# Mutational analysis of a minibinder designed against exodeoxyribonuclease I

The target is exodeoxyribonuclease I from Pseudomonadota.

Target sequence: MTVKNDSIQSTFLFHDYETFGTHPALDRPAQFAALRTDNDFNVIGEPEVFYCKPADDYLPQPGAVLITGITPQEAREKGENEAAFARRIHALFTVPKTCVVGYNNVRFDDEVTRNIFYRNFYDPYAWSWQHDNSRWDLLDVMRACYALRPEGINWPENDDGLPSFRLEHLTQANGIEHSNAHDAMADVYATIAMAQLVKTRQPRLFDYLYSHRSKHKLAALD

Starting binder sequence: MTPAEQARRQELIRDIERQWERILRHDDPDDDRYLIRLFTDYVADLTLEELERIKARLEERFGLR

Here is the predicted structure of the unmutated complex.
């Protein structure tokens, strides 16, 4: 039995990586967390949380272990090899009509994905455009909201008086519980909560940004 | 729209873009340019009153006038 593409529900897949360093091509993943929702942020299914076993010849960055709290020993005990880790993520990302979302993911998490997929012989880019799939970065949504329609959201400031777009600052300023910042699943829930806040307080802007999430679609506006 | 209103619109859009560049602290110039284009296209059809409100709000939060 096959399900026709027209009947497939559009979904968001909110995700976050924890890694053993800050360089997507050189440092290895430690953990992946994700949660799928419909376009109204109702949860579909269960949280996906799983670890990646580091290769024996990789030396994790000590600062990353301190920040994430994920030791190489824990990752070895709980984790799958990177090929299995990549396969699970690829299966999640390639569900048709998936919008893969994170917080600063265009600059970090998506590069982690591309390197993992490349190393494990998946197409590094197709997950983000094939079968009506897309990607979207909630950091850019928050920046756009501040710039265009800031009403209804509390915007914290850095010490220099400029707005802070750090997820933990935004959640604190808006009364959203985020007690385990840099825990991958906690950051996923926080990202969902920020998306809900923007959609609730600035729904027309949210819909505009969503409809223009593809650089290809924006270029066509010329 | 009168030439004066047209000139005022362009002045407001230019001022707003300058403020956006200050608050959009990206290391990737392609992303910065993309976001500025997205914002400019969003405001292209706004009324003069709406543009004035955006500018005033950005100046209030950013501390500039």
């Amino acid at each position: 039995m096959t399900v026709k593409n027209d009947s497939i529900q559009s979904t968001f897949l909110f995700h976050d990586y924890e890694t053993f360093g800050t360089h997507p091509a050189l440092d290895r993943p430690a953990q992946f967390a994700a949660l799928r929702t419909d376009n109204d942020f109702n949860v579909i299914g269960e949280p996906e949380v799983f670890y990646c076993k580091p290769a024996d010849d990789y030396l994790p960055q000590p600062g990353a272990v301190l920040i994430t709290g994920i030791t190489p020993q824990e990752a070895r005990e709980k984790g799958e090899n990177e090929a299995a880790f990549a396969r699970r993520i690829h299966a999640l990302f390639t569900v048709p009509k998936t919008c893969v979302v994170g917080y600063n993911n265009v600059r970090f998490d998506d590069e982690v994905t591309r390197n993992i997929f490349y190393r494990n012989f998946y197409d590094p880019y197709a997950w983000s455009w094939q079968h009506d799939n897309s990607r979207w970065d909630l950091l850019d949504v928050m920046r756009a909201c501040y710039a265009l329609r800031p009403e209804g959201i509390n915007w914290p400031e850095n010490d220099d008086g400029l707005p802070s777009f750090r997820l933990e600052h935004l959640t604190q300023a808006n009364g959203i519980e985020h007690s385990n910042a840099h825990d991958a699943m906690a950051d996923v829930y926080a990202t969902i909560a920020m998306a809900q806040l923007v959609k609730t307080r600035q729904p027309r802007l949210f819909d505009y940004l969503y409809s223009h999430r593809s650089k290809h679609k924006l270029a066509a506006l010329d | 729209m009168t030439p004066a209103e047209q000139a005022r619109r362009q002045e407001l859009i230019r001022d707003i873009e300058r403020q956006w560049e200050r608050i959009l602290r990206h290391d990737d110039p392609d992303d910065d340019r993309y976001l500025i284009r997205l914002f400019t296209d969003y405001v292209a059809d706004l009324t003069l009153e709406e543009l004035e409100r955006i500018k005033a709000r950005l100046e209030e939060r950013f501390g500039l006038r």

All structures and binding outcomes are computational predictions, and none has been measured.

1. With Leu38Tyr, in binder helix 2, predicted affinity falls. Leucine nestles among target Tyr208, Leu209, His212 and Leu218, whereas the mutant cannot be placed reliably on the target. The larger ring may not fit this site. The starting sequence remains the working design.

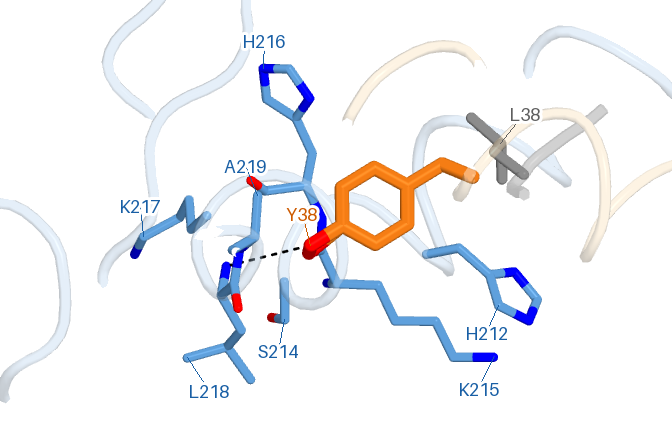
Leu38Tyr near target His212, Lys215 and Leu218, with the old side chain gray, the new one orange and target residues blue. Dashes in these pictures mark polar contacts in a single prediction; the text counts only contacts that most of the models share.

2. Trp20Phe, in helix 1, raises predicted affinity and is kept. Phenylalanine preserves the contacts with target Ala147 and Leu148 but loses tryptophan's hydrogen bond to the Ala147 backbone, suggesting that nonpolar packing matters more here. Elsewhere, binder Ile23 and Arg25 gain hydrogen bonds to target Arg143 and Asn104, respectively, which may also contribute.

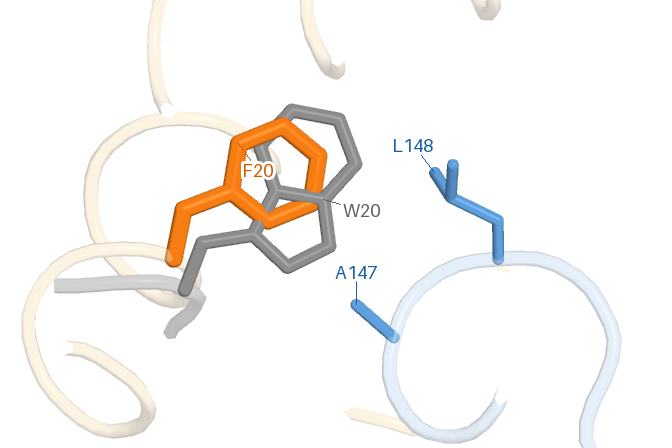
Trp20Phe beside target Ala147 and Leu148.

3. Leu24Val in helix 1 is combined with His26Gln in the following loop, and predicted affinity rises. Valine, like leucine, only grazes target Arg143. Glutamine forms a hydrogen bond to the backbone of target Pro163, where histidine has no lasting partner. That bond is a plausible source of the gain, but neither mutation is tested alone. Both enter the working design.

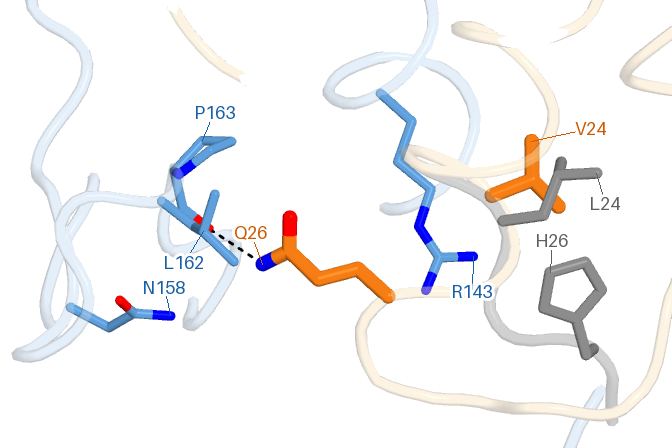
Leu24Val and His26Gln near target Arg143, Leu162 and Pro163, with the old binder superimposed on the new pose.

4. Arg57Tyr, in helix 3, lowers predicted affinity sharply and is discarded. Arginine hydrogen-bonds to the backbone of target Tyr146 and Ala147 and lies against Pro150, while the mutant has no dependable binding geometry. A rigid ring with one hydroxyl probably cannot replace a flexible side chain bearing several hydrogen-bond donors.

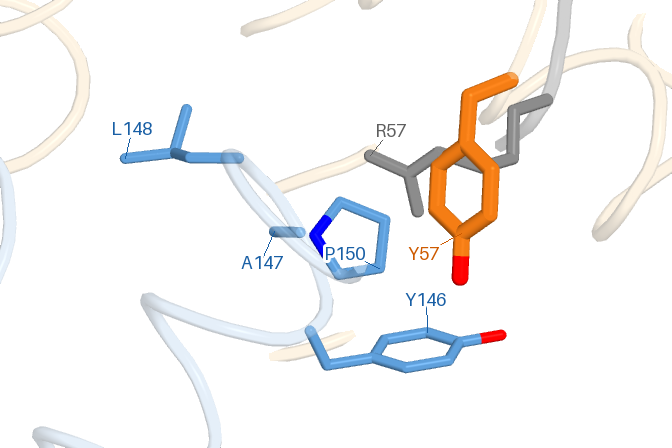
Arg57Tyr with target Tyr146, Ala147, Leu148 and Pro150.

5. The helix 2 mutation Leu35Thr causes a large fall in predicted affinity. Leucine rests against target Asp140, which the shorter threonine scarcely reaches. The mutant also loses the contact of binder Tyr34 with target Leu218 and the salt bridge from binder Arg37 to target Asp222. Leucine's bulk may help seat the helix, and it is retained.

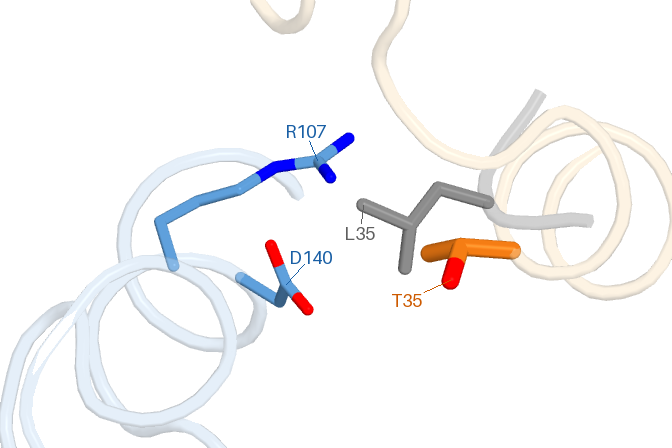
Leu35Thr near target Arg107 and Asp140.

6. When the loop mutation Gln26Ala is paired with Phe39Ser in helix 2, predicted affinity falls steeply. Phenylalanine covers target Arg143, Ala144, Ala147 and Leu148, whereas serine makes no persistent contact. Alanine touches target Leu162 but loses the hydrogen bond to Pro163, and the binder shifts position. Uncovering the largely nonpolar patch is a likely cost, although the two effects are not separated. Neither mutation is kept.

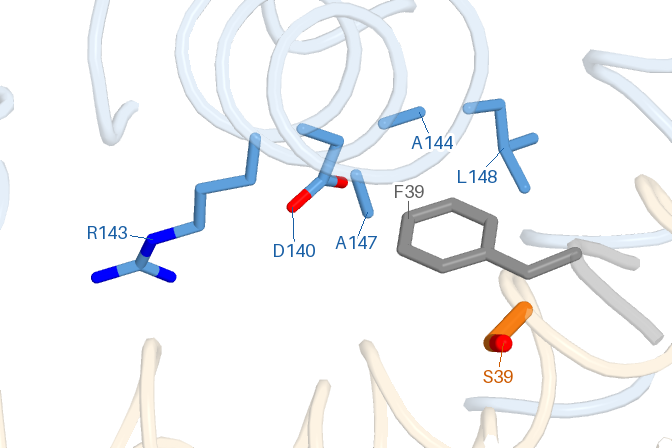
Phe39Ser with target Arg143, Ala144, Ala147 and Leu148.

7. Pro29Asp, in the loop before helix 2, raises predicted affinity and joins the working design. Proline has no regular target contact, and aspartate only brushes target Arg107. Nearby, however, binder Asp31 and Asp32 gain salt bridges to target Lys215 and Arg107, respectively, and binder Tyr34 hydrogen-bonds to the backbone of target Ser214. Replacing the rigid proline may let this acidic stretch settle against basic target residues, outweighing the loss of the hydrogen bond from binder Gln26.

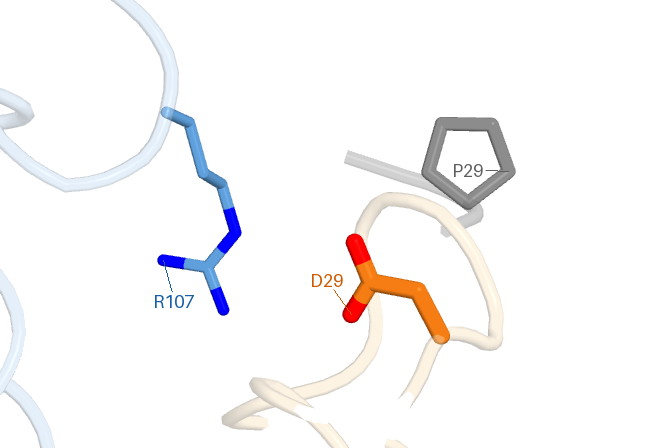
Pro29Asp near target Arg107, with the old binder superimposed on the new pose.

8. With Arg57Val, predicted affinity falls sharply, so arginine stays. The mutant cannot be docked with confidence, and valine's side chain has no donors for the backbone of target Tyr146 and Ala147. Since an aromatic and a small aliphatic replacement both fare badly, this position appears to need arginine's reach and hydrogen bonding.

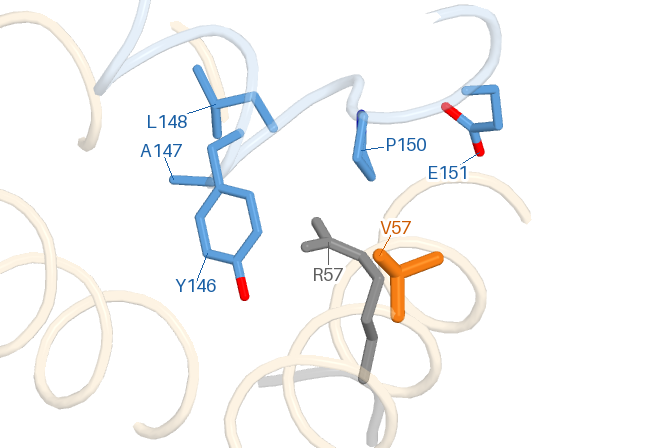
Arg57Val with target Tyr146, Ala147, Pro150 and Glu151.

9. A mutant carrying Asp31Gln in helix 2 and Phe62Lys in helix 3 has much lower predicted affinity and is dropped. Glutamine trades the salt bridge to target Lys215 for contacts with Val106, Arg107 and Asp140, including a hydrogen bond to the last. Lysine keeps none of phenylalanine's packing against target Tyr146, Leu162 and Pro163, and binder Ile23 also loses contacts. The missing charge pair, the missing ring or both could be responsible.

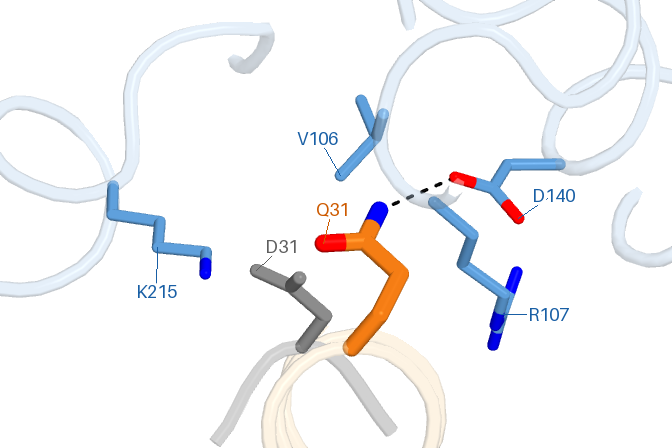
Asp31Gln among target Val106, Arg107, Asp140 and Lys215.

10. Leu38Val brings a rise in predicted affinity and is carried forward. Valine still meets target Tyr208 and His212 but no longer Leu218, and its backbone now hydrogen-bonds to Tyr208. A smaller side chain may let helix 2 sit closer to the target, which would also fit the fall with tyrosine.

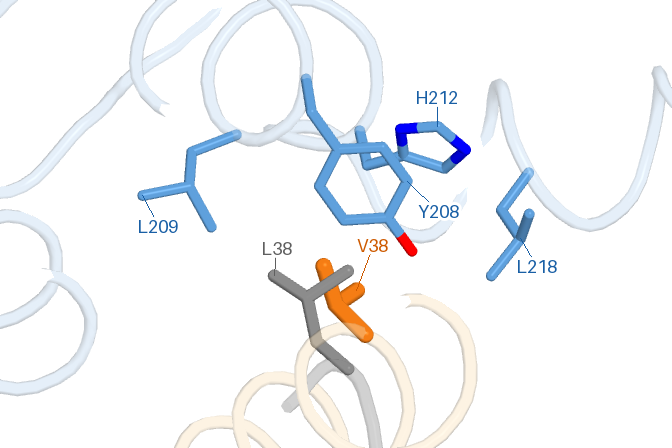
Leu38Val with target Tyr208, Leu209, His212 and Leu218.

11. Tyr42Phe in helix 2 and Arg61His in helix 3 together lower predicted affinity greatly. Phenylalanine preserves the packing against target Leu148, Leu205 and Tyr208 but lacks the hydroxyl to hydrogen-bond with Arg149. Histidine keeps a hydrogen bond to target Tyr146 but loses the salt bridge to Glu157. Either lost polar interaction may matter, and the working design is unchanged.

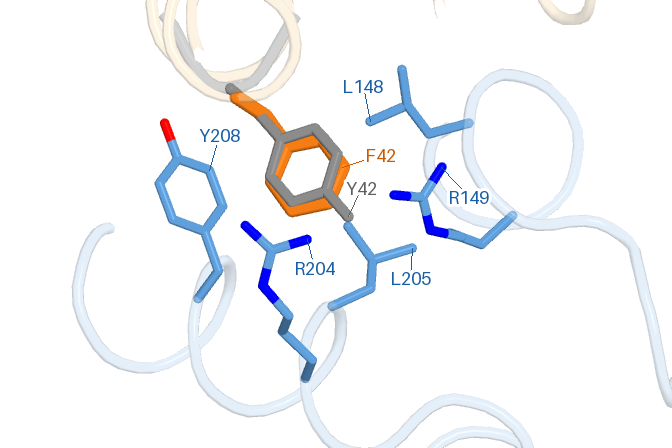
Tyr42Phe among target Leu148, Arg149, Leu205 and Tyr208.

12. With Tyr34Phe and Tyr42Phe, both in helix 2, predicted affinity falls. The ring at position 34 stays against target Ser214, Lys215 and Leu218 but loses its hydrogen bonds to the backbone of His212 and Ser214. Position 42 again loses its bond to target Arg149. Because both rings remain packed, at least one hydroxyl seems useful. Both tyrosines stay.

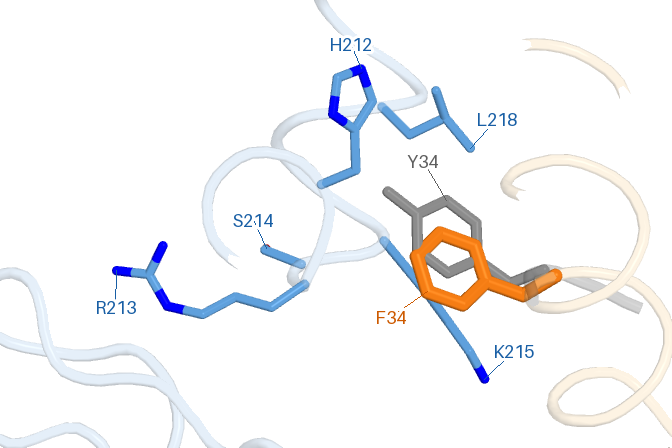
Tyr34Phe beside target His212, Ser214, Lys215 and Leu218.

13. Val38Met lowers predicted affinity and is not adopted. Methionine retains the backbone hydrogen bond to target Tyr208 and the contact with His212, but its side chain lies against Leu209 instead of Tyr208. Taken with the tyrosine and leucine results, this suggests that the site prefers a compact side chain.

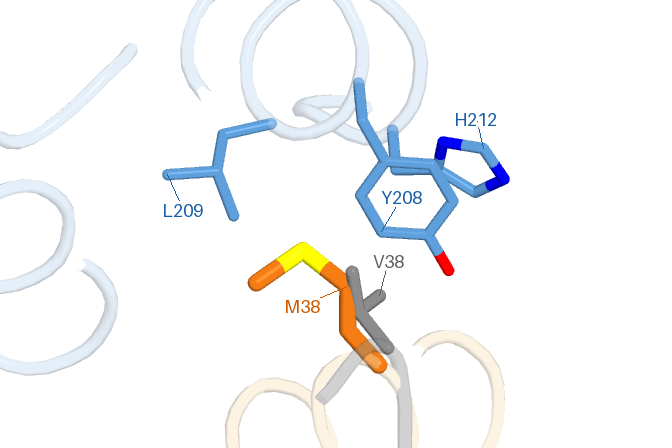
Val38Met with target Tyr208, Leu209 and His212.

14. Combining Asp30Glu in helix 2 with Arg61His makes predicted affinity fall. The longer glutamate forms a salt bridge with target Lys215, which aspartate only skims, while histidine again loses the bridge to target Glu157. The lost pair may be worth more than the new one, though Arg61His is never tested alone. Both mutations are discarded.

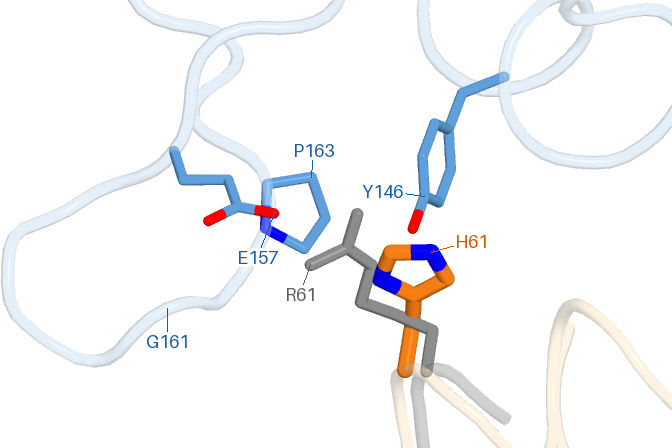
Arg61His near target Tyr146, Glu157 and Pro163.

15. Val43Ala, in helix 2, leaves predicted affinity about level. Either residue makes only marginal contact with target Leu148, so trimming the side chain probably costs little at the interface. The working design keeps valine.

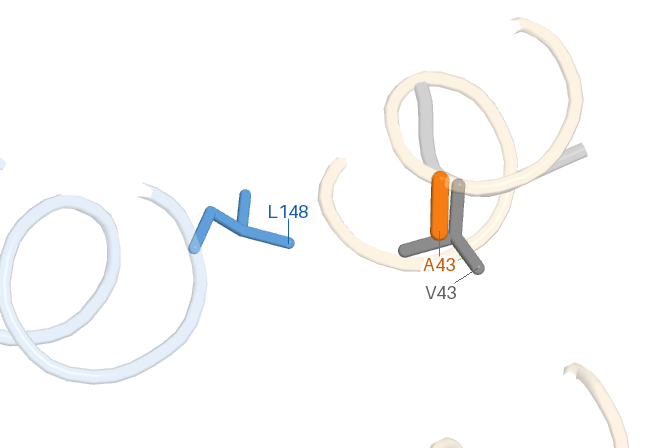
Val43Ala beside target Leu148.

16. With Arg33Pro, also in helix 2, predicted affinity is essentially unchanged. Neither residue engages the target consistently. Proline often disrupts helices but may be tolerated this near the start of one. The mutation is not carried forward.

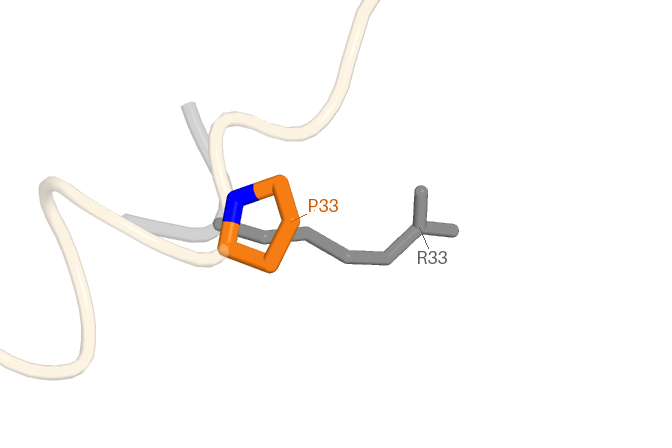
Arg33Pro, with no target residue close enough to be drawn.

17. Ile54Leu, in helix 3, produces a large fall in predicted affinity and is rejected. Isoleucine lightly contacts target Ala147 and Leu148, and leucine only Ala147. This small difference does not explain the size of the fall, although altered packing within the binder is one possibility.

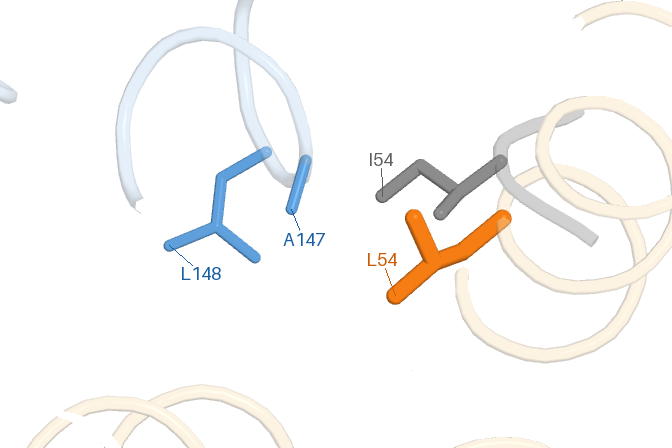
Ile54Leu near target Ala147 and Leu148.

The best design overall is mutant 10, which carries Trp20Phe, Leu24Val, His26Gln, Pro29Asp and Leu38Val. Its predicted affinity is far above that of the starting binder, and its interface is modelled with confidence.

Final binder sequence: MTPAEQARRQELIRDIERQFERIVRQDDDDDDRYLIRVFTDYVADLTLEELERIKARLEERFGLR

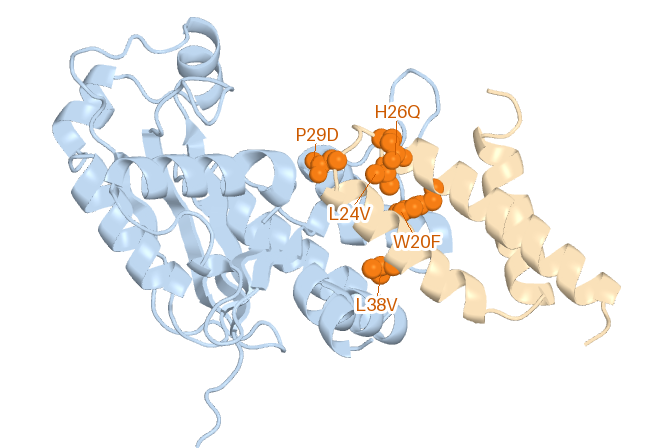
The final complex, with the target pale blue, the binder pale orange and side chains that differ from the start as orange spheres.

The predictions favor a binder that covers the target helix from Arg143 to Leu148 with nonpolar side chains, here Phe20, Ile23, Phe39 and Leu58. Binder Phe62 extends this cover to target Leu162 and Pro163, and binder Leu35 to target Asp140. Position 38 does best with a compact valine against target Tyr208 and His212.

Around this core, the favored design supplies specific polar partners. Binder Arg57 bonds to the target backbone at Tyr146 and Ala147, and binder Arg61 pairs with target Glu157. Tyrosines at positions 34 and 42 both pack and hydrogen-bond. With aspartate replacing proline at position 29, binder Asp27, Asp31 and Asp32 meet a basic patch formed by target Arg107, Arg135 and Lys215.

Single mutations argue against replacing binder Arg57, shortening Leu35 to threonine, enlarging position 38 or exchanging Ile54 for leucine. Paired mutations argue, less decisively, against polar residues at positions 39 and 62, histidine at 61, and removing the charge at 31 or the hydroxyls at 34 and 42.